The target is a transcriptional repressor from Sphingomonas.

Target sequence: MAGIAMAEGKRNSGFLHDRVLRLLKAQHPHPLTGLQLAELLQAEGDVVPVSQVYRALRRLIDEGAIRKILVAGGYAPVWRESVVLLWCRVCGEVREVPCPEVFQRLEAIAGGLKAPHCLIEVPGVCAACAEVP

Starting minibinder sequence: GKKERKEIKKEAKRVLKILKSIFKNRGFSKEERKELMKLLARALKKAKSPKQIQRLFFRLLNARSPEAMKKVLKFYLN

Predicted starting complex, target first:
């Protein structure tokens, strides 16, 4: 069920979690909050309780399709694993930067933990926003 | 080119439809919605890429009041 229902909305848009994932992908690279997702769903004609949106988000996280972006207070699709998440506080964009050597070192440090979950967020100002006079 | 202009028009149409619904659902007055739609149409015509439209859309999603949205749109138009 998990991977099939989330096949990027290419097949079945009837499930809430498929629609939530589609909205997150469409707004990439801007994370969306659960409240923003509810508002976007309402704009598409679906009045959905916020609690159901958060339930869909939780399922999508458990399936590895999305992640919480803590510094942004929102959610974004997972495109790659072992990434540093760069967040621009000016434009709100998140970018995945693959850093396998950093994650290898972190996993070695966490060698006492089985299946460690390493998360790196780096807030700052992106090059485009830094170039604005 | 032709391909980028087509993608700009597609993204602009999508954003226009969604924001029209959001203005209504947020309970903005008929006059406020009219003014916002006029400014939005002008801003979308100025856009040079689908990415510029997405950035504008995100900033408008984060603005709550008609006044805040007008500021975002007027800044974009300058």
């Amino acid at each position: 069920m998990a991977g099939i229902a989330m096949a990027e909305g290419k097949r079945n848009s009837g499930f809430l979690h498929d629609r939530v994932l589609r909205l997150l992908k469409a707004q990439h690279p801007h994370p969306l909050t659960g409240l923003q997702l509810a508002e976007l769903l309402q704009a598409e004609g679906d009045v959905v309780p916020v609690s159901q949106v958060y339930r869909a988000l939780r399922r999508l996280i458990d399936e590895g399709a999305i992640r919480k972006i803590l510094v942004a207070g929102g959610y974004a699709p997972v495109w790659r694993e072992s990434v540093v998440l760069l967040w621009c506080r000016v434009c709100g964009e998140v970018r995945e930067v693959p850093c396998p050597e950093v994650f290898q070192r972190l996993e070695a440090i966490a060698g006492g933990l089985k299946a460690p979950h390493c998360l790196i967020e780096v807030p700052g100002v992106c090059a485009a926003c830094a170039e604005v006079p | 080119g032709k391909k980028e202009r087509k993608e700009i028009k597609k993204e602009a149409k999508r954003v226009l439809k969604i924001l029209k619904s959001i203005f209504k659902n947020r309970g903005f007055s008929k006059e406020e919605r009219k003014e916002l739609m006029k400014l939005l149409a002008r801003a979308l015509k100025k856009a040079k890429s689908p990415k510029q439209i997405q950035r504008l859309f995100f900033r408008l999603l984060n603005a709550r009041s008609p006044e805040a949205m007008k500021k975002v749109l007027k800044f974009y138009l300058n």

All structures and binding outcomes described here are computational predictions rather than measurements.

The first design puts serine in place of the binder's Asn62, a helix 3 residue that hydrogen-bonds to target Gln36. Relative to the starting binder, predicted affinity increases, and this design becomes the incumbent, the best so far and the basis for further swaps. Serine makes the same bond with a shorter side chain, so the contacts do not explain the gain.

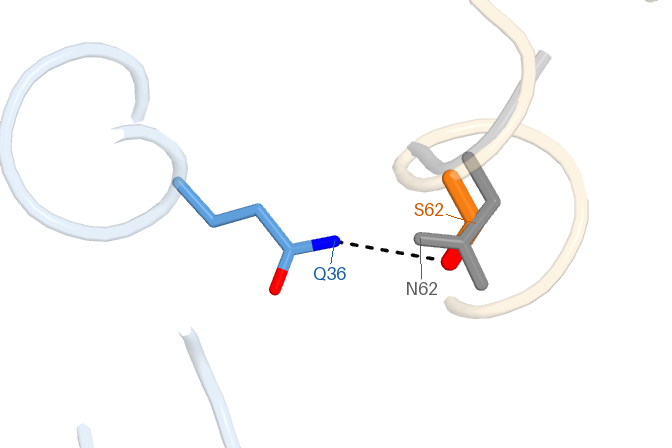
Serine (orange) in place of binder Asn62 (gray), with target Gln36 in blue. Each close-up shows one of several predicted models, with close polar atoms joined by dashes; the description keeps to bonds found in a majority of the models.

The second design has tyrosine in place of Phe57 and alanine in place of Leu61, both on helix 3. The old residues share target Leu40, with Phe57 also resting against target Gln27 and Leu61 against target Gln36. The prediction is much weaker binding, and the incumbent stays. No reliable bound arrangement emerges, and either the added hydroxyl or the lost hydrophobic bulk could be responsible.

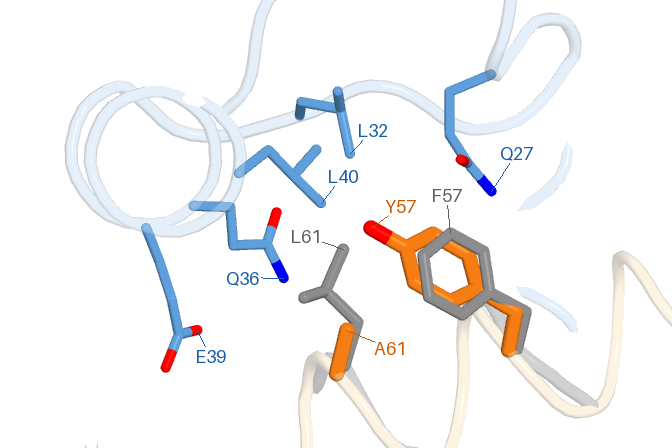
Tyrosine and alanine in place of binder Phe57 and Leu61, overlaid on the incumbent's pose beside target Gln27, Gln36 and Leu40.

Tyrosine in place of Phe57, the ring against target Gln27 and Leu40, is then tested alone. This swap is expected to lower affinity sharply and is discarded. The complex cannot be modelled with confidence. Since tyrosine differs only by a hydroxyl, the site probably cannot accommodate the extra length or polarity.

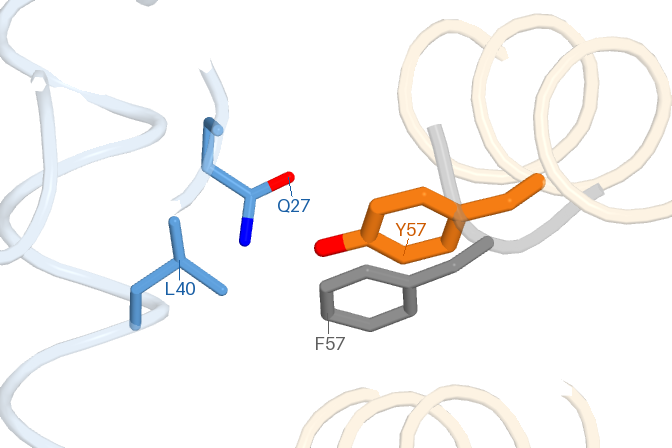
Tyrosine in place of binder Phe57, with target Gln27 and Leu40.

The next design combines phenylalanine in place of Ser21, tyrosine in place of Ile22 and alanine in place of Lys51. On helix 1, Ser21 and Ile22 lie against target Ala43 and Glu39 respectively, while Lys51 on helix 3 grazes target Glu93. Computed affinity falls far below that of the incumbent, which is retained. The binder's placement is uncertain. Two new rings may crowd the target helix, but no swap is isolated.

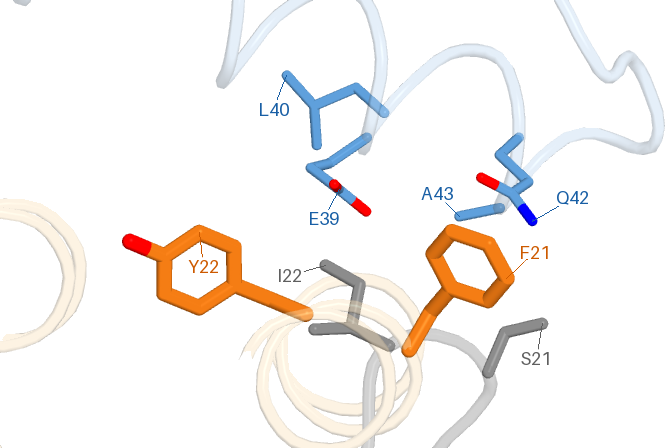
Phenylalanine and tyrosine in place of binder Ser21 and Ile22, with target Glu39 and Ala43.

Threonine in place of Ile8 comes with leucine in place of Gln54. Ile8, on helix 1, has no stable target contact, whereas Gln54, on helix 3, hydrogen-bonds to the backbone of target Gln27 and His28. Modelling indicates enhanced binding, and both swaps are carried forward. Leu54 bonds to target Gln27 through its own backbone, and binder Arg55 now meets target His30, although Phe57 loses target Gln27 and Ser62 its bond to target Gln36. Helix 3 may settle more favorably, but neither swap can be credited alone.

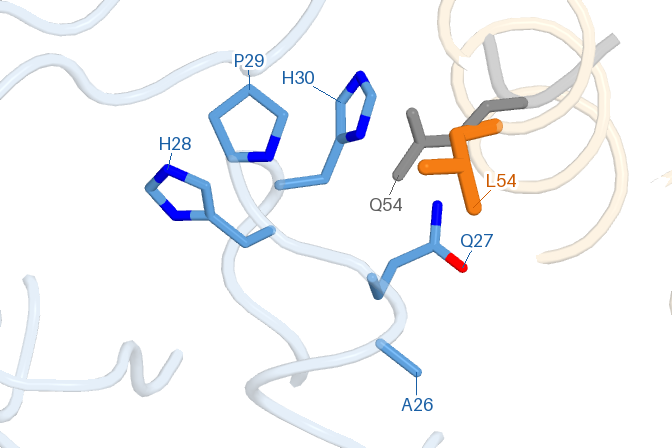
Leucine in place of binder Gln54, with target Gln27, His28 and His30.

Helix 3 next receives leucine in place of Phe58, tryptophan in place of Arg59 and isoleucine in place of Leu61. Phe58 covers target His30 and Leu32, Arg59 brushes target Val90 and Cys91, and Leu61 sits against target Leu40. The combination is expected to reduce affinity greatly and is dropped. With no dependable model of the complex, disrupted hydrophobic packing is only a plausible explanation.

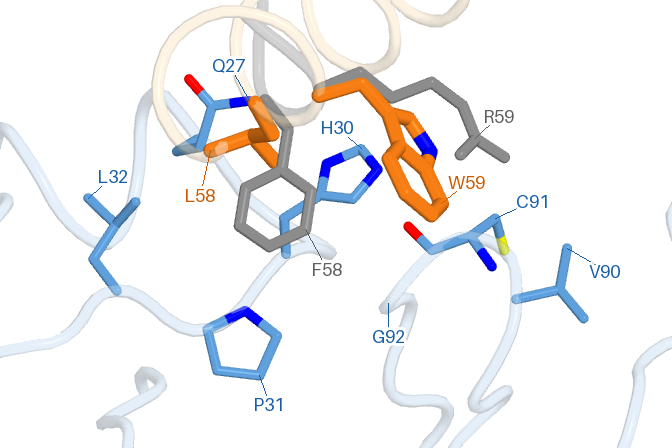
Leucine and tryptophan in place of binder Phe58 and Arg59, overlaid on the incumbent's pose beside target His30, Leu32, Val90 and Cys91.

Glycine in place of Lys2 alters a helix 1 residue with no lasting target contact. Predicted affinity is roughly maintained, and the incumbent stands. Glycine makes no stable contact either. Binder Arg55 loses its packing against target His30, which suggests that this particular contact is dispensable.

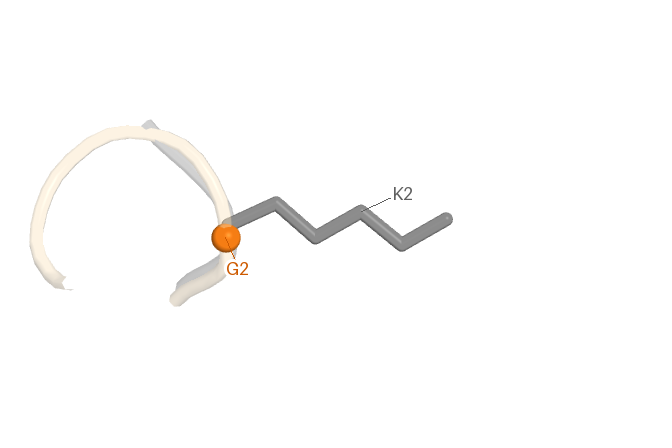
Glycine in place of binder Lys2, with no target residue near enough to show.

Another design puts alanine in place of Ile22, which leans on target Glu39, and lysine in place of Phe58, which lies over target His30 and Leu32. The calculation points to far weaker binding, and neither swap is kept. No trustworthy pose results. Both helices give up hydrophobic surface, and a charge may be costly to bury at position 58, but these effects cannot be separated.

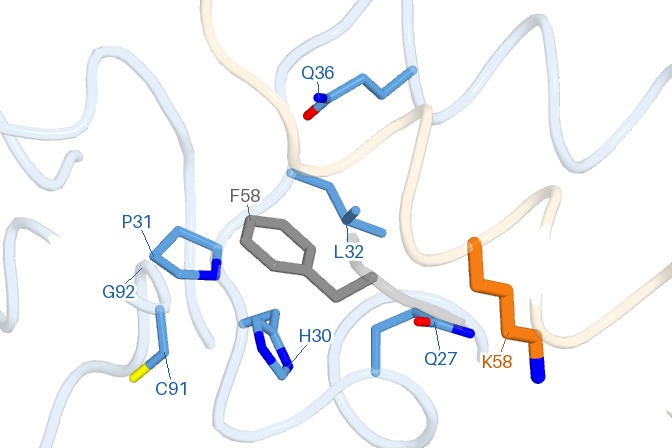
Lysine in place of binder Phe58, with target His30, Pro31 and Leu32.

Valine in place of Leu54 is then combined with leucine in place of Phe58 and tyrosine in place of Arg59. The old residues supply, in order, a backbone bond to target Gln27, packing against target His30 and Leu32, and a glancing contact with target Val90 and Cys91. These swaps are expected to cost much affinity, so the incumbent remains. The new contacts cannot be assigned reliably. Loss of the Phe58 ring is a recurring suspect, though valine also suits a helix less well than leucine.

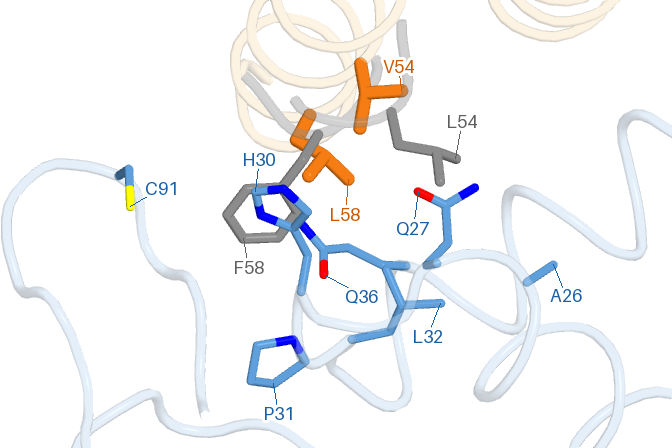
Valine and leucine in place of binder Leu54 and Phe58, with target Gln27, His30 and Leu32.

The following design has serine in place of Gly1, glutamate in place of Arg5 and arginine in place of Lys51. The two N-terminal residues have no stable target contact, and Lys51 only just reaches target Glu93. Computed affinity rises above the incumbent's, and all three swaps are adopted. Arg51 forms a salt bridge with target Glu93, while Ser1 and Glu5 remain unengaged. Arginine's long reach and broad charged group probably account for the gain, although that swap is not tested alone.

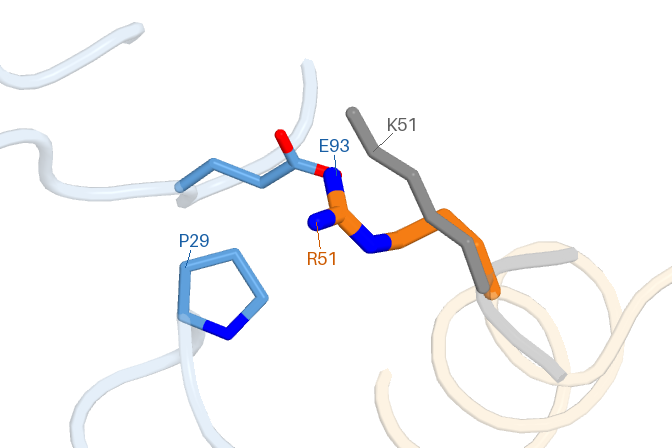
Arginine in place of binder Lys51, with target Pro29 and Glu93.

Tyrosine in place of Phe28, in a binder loop, accompanies valine in place of Phe58 and isoleucine in place of Leu77, on helix 4. Only Phe58 steadily engages the target, at His30 and Leu32. The forecast is reduced binding, and the design is set aside. Val58 keeps target His30 but loses Leu32, while binder Arg55 gains target Cys91 and Ser62 regains its bond to target Gln36. Valine seems too small to span the patch, though the other swaps may contribute.

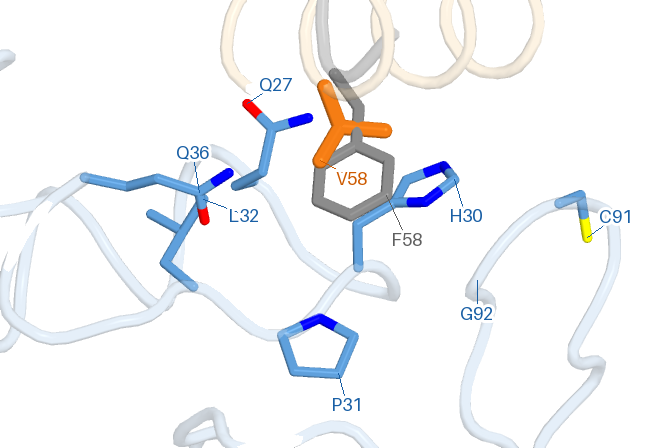
Valine in place of binder Phe58, with target His30 and Leu32.

Next come glutamine in place of Glu11, aspartate in place of Asn25 and isoleucine in place of Phe58. On helix 1, Glu11 skims target Ala26 and Asn25 rests on target Gln42, while Phe58 spans target His30 and Leu32. The set is expected to lower affinity steeply and is not retained. Its bound geometry is unresolved. The missing ring may matter, as may a new negative charge near target Glu39.

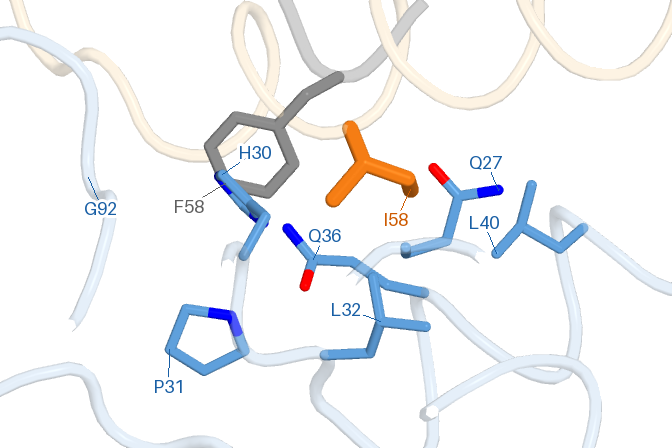
Isoleucine in place of binder Phe58, with target His30 and Leu32.

Lysine in place of Leu54 is paired with leucine in place of Phe57. In the incumbent, Leu54 both presses against target Gln27 and bonds to it through the backbone, and Phe57 contacts target Leu40. Modelled affinity holds about level, leaving the incumbent unchanged. Lys54 preserves the backbone bond and adds a hydrogen bond to the backbone of target Ala26, while Leu57 lies against target Gln27. Leucine may be tolerated where tyrosine is not because it is compact and nonpolar.

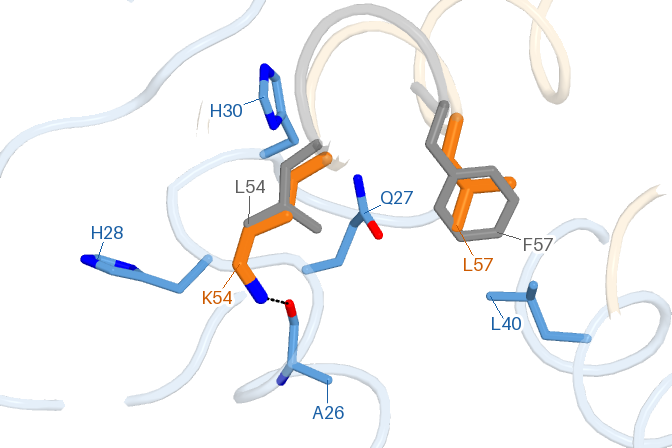
Lysine and leucine in place of binder Leu54 and Phe57, with target Ala26, Gln27 and Leu40.

Helix 1 then takes threonine in place of Arg14, valine in place of Ile22 and phenylalanine in place of Asn25. Arg14 lightly contacts target Ala26, and Ile22 and Asn25 sit against target Glu39 and Gln42. Binding is predicted to be much poorer, and the swaps are abandoned. No convincing complex is obtained. Less bulk at position 22 and more at 25 might spoil the fit between the helices.

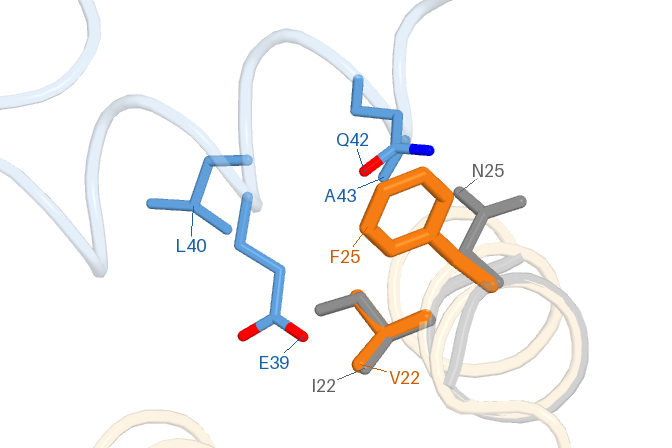
Valine and phenylalanine in place of binder Ile22 and Asn25, overlaid on the incumbent's pose beside target Glu39 and Gln42.

Leucine in place of Phe57 returns with asparagine in place of Ser62. Phe57 abuts target Leu40, and Ser62 now has only marginal contact with target Gln36. The pair is expected to leave affinity essentially intact and is not taken forward. Leu57 grazes target Gln27, and Asn62 hydrogen-bonds to target Gln36. Serine's earlier advantage may depend on context, or the swaps may offset each other.

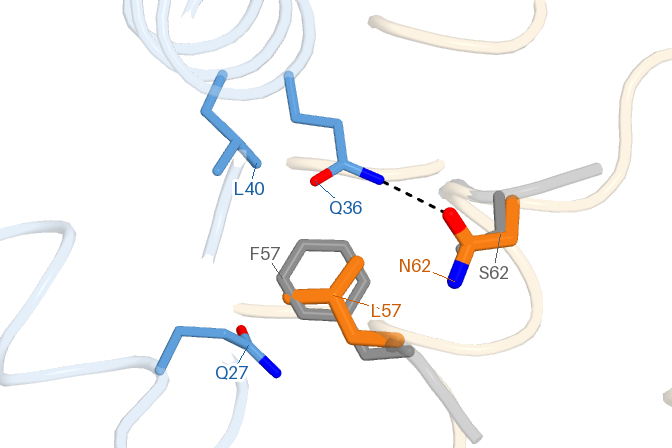
Leucine and asparagine in place of binder Phe57 and Ser62, with target Gln27, Gln36 and Leu40.

Another pairing puts arginine in place of Ala41, a helix 2 residue without stable target contact, and leucine in place of Phe57, the neighbor of target Leu40. Predicted affinity stays close to that of the incumbent, which is kept. Arg41 finds no steady partner, and Leu57 only brushes target Gln27. Position 57 therefore appears not to need an aromatic ring.

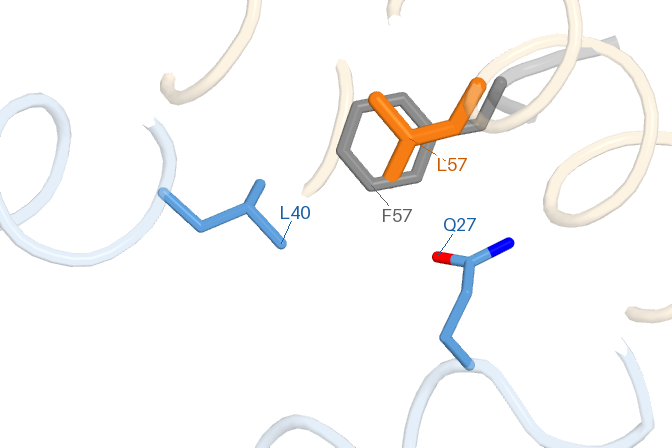
Leucine in place of binder Phe57, with target Gln27 and Leu40.

Tyrosine in place of Arg55 changes a helix 3 residue that lies against target His30 and forms a salt bridge with target Glu93. The prediction is weaker binding, so arginine stays. Tyr55 contacts target Cys91 instead, and binder Phe58 loses target Leu32. A neutral ring cannot replace the charge pairing, which probably explains the decline together with the disturbed packing.

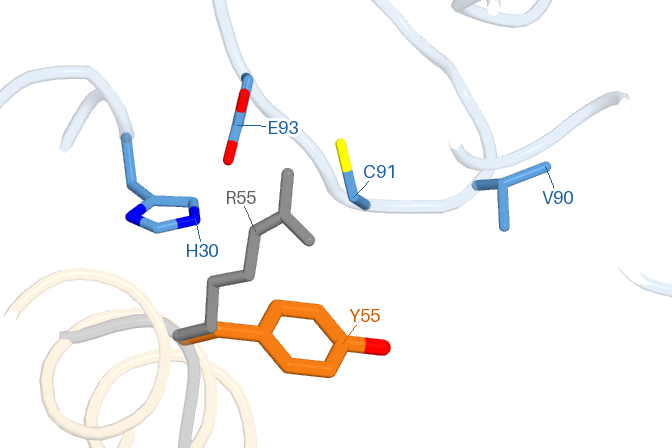
Tyrosine in place of binder Arg55, with target His30, Cys91 and Glu93.

The best design overall carries serine in place of Gly1, glutamate in place of Arg5, threonine in place of Ile8, arginine in place of Lys51, leucine in place of Gln54 and serine in place of Asn62. It is predicted to bind far better than the starting binder, through a confidently modelled interface.

Final binder sequence: SKKEEKETKKEAKRVLKILKSIFKNRGFSKEERKELMKLLARALKKAKSPRQILRLFFRLLSARSPEAMKKVLKFYLN

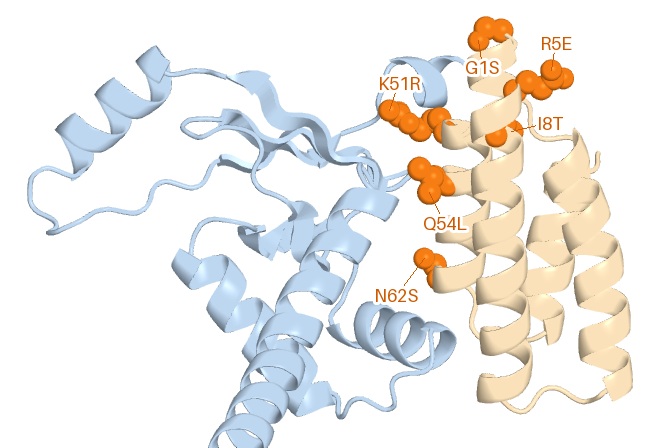
The final complex, with the target pale blue, the binder pale orange and side chains that differ from the start as orange spheres.

For this target, the predictions favor a binder whose helix 3 combines positive charge with nonpolar packing. Arginines at 51 and 55 pair with target Glu93, phenylalanine at 58 spans target His30 and Leu32, and Phe57 and Leu61 meet target Leu40. Leucine also appears acceptable at 57. Position 54 bonds to target Gln27 through its backbone and accommodates leucine or lysine, while small polar residues suit position 62. On helix 1, the predictions favor keeping the modestly sized Ser21, Ile22 and Asn25 against target Ala43, Glu39 and Gln42, with Arg26 forming a salt bridge to target Glu39.

The clearest swaps to avoid are tyrosine at 57 and, less severely, at 55, each of which lowers predicted affinity on its own. Every design that replaces Phe58 or Leu61, or alters positions 21, 22 or 25, is also predicted to bind worse, although that evidence comes entirely from combined swaps.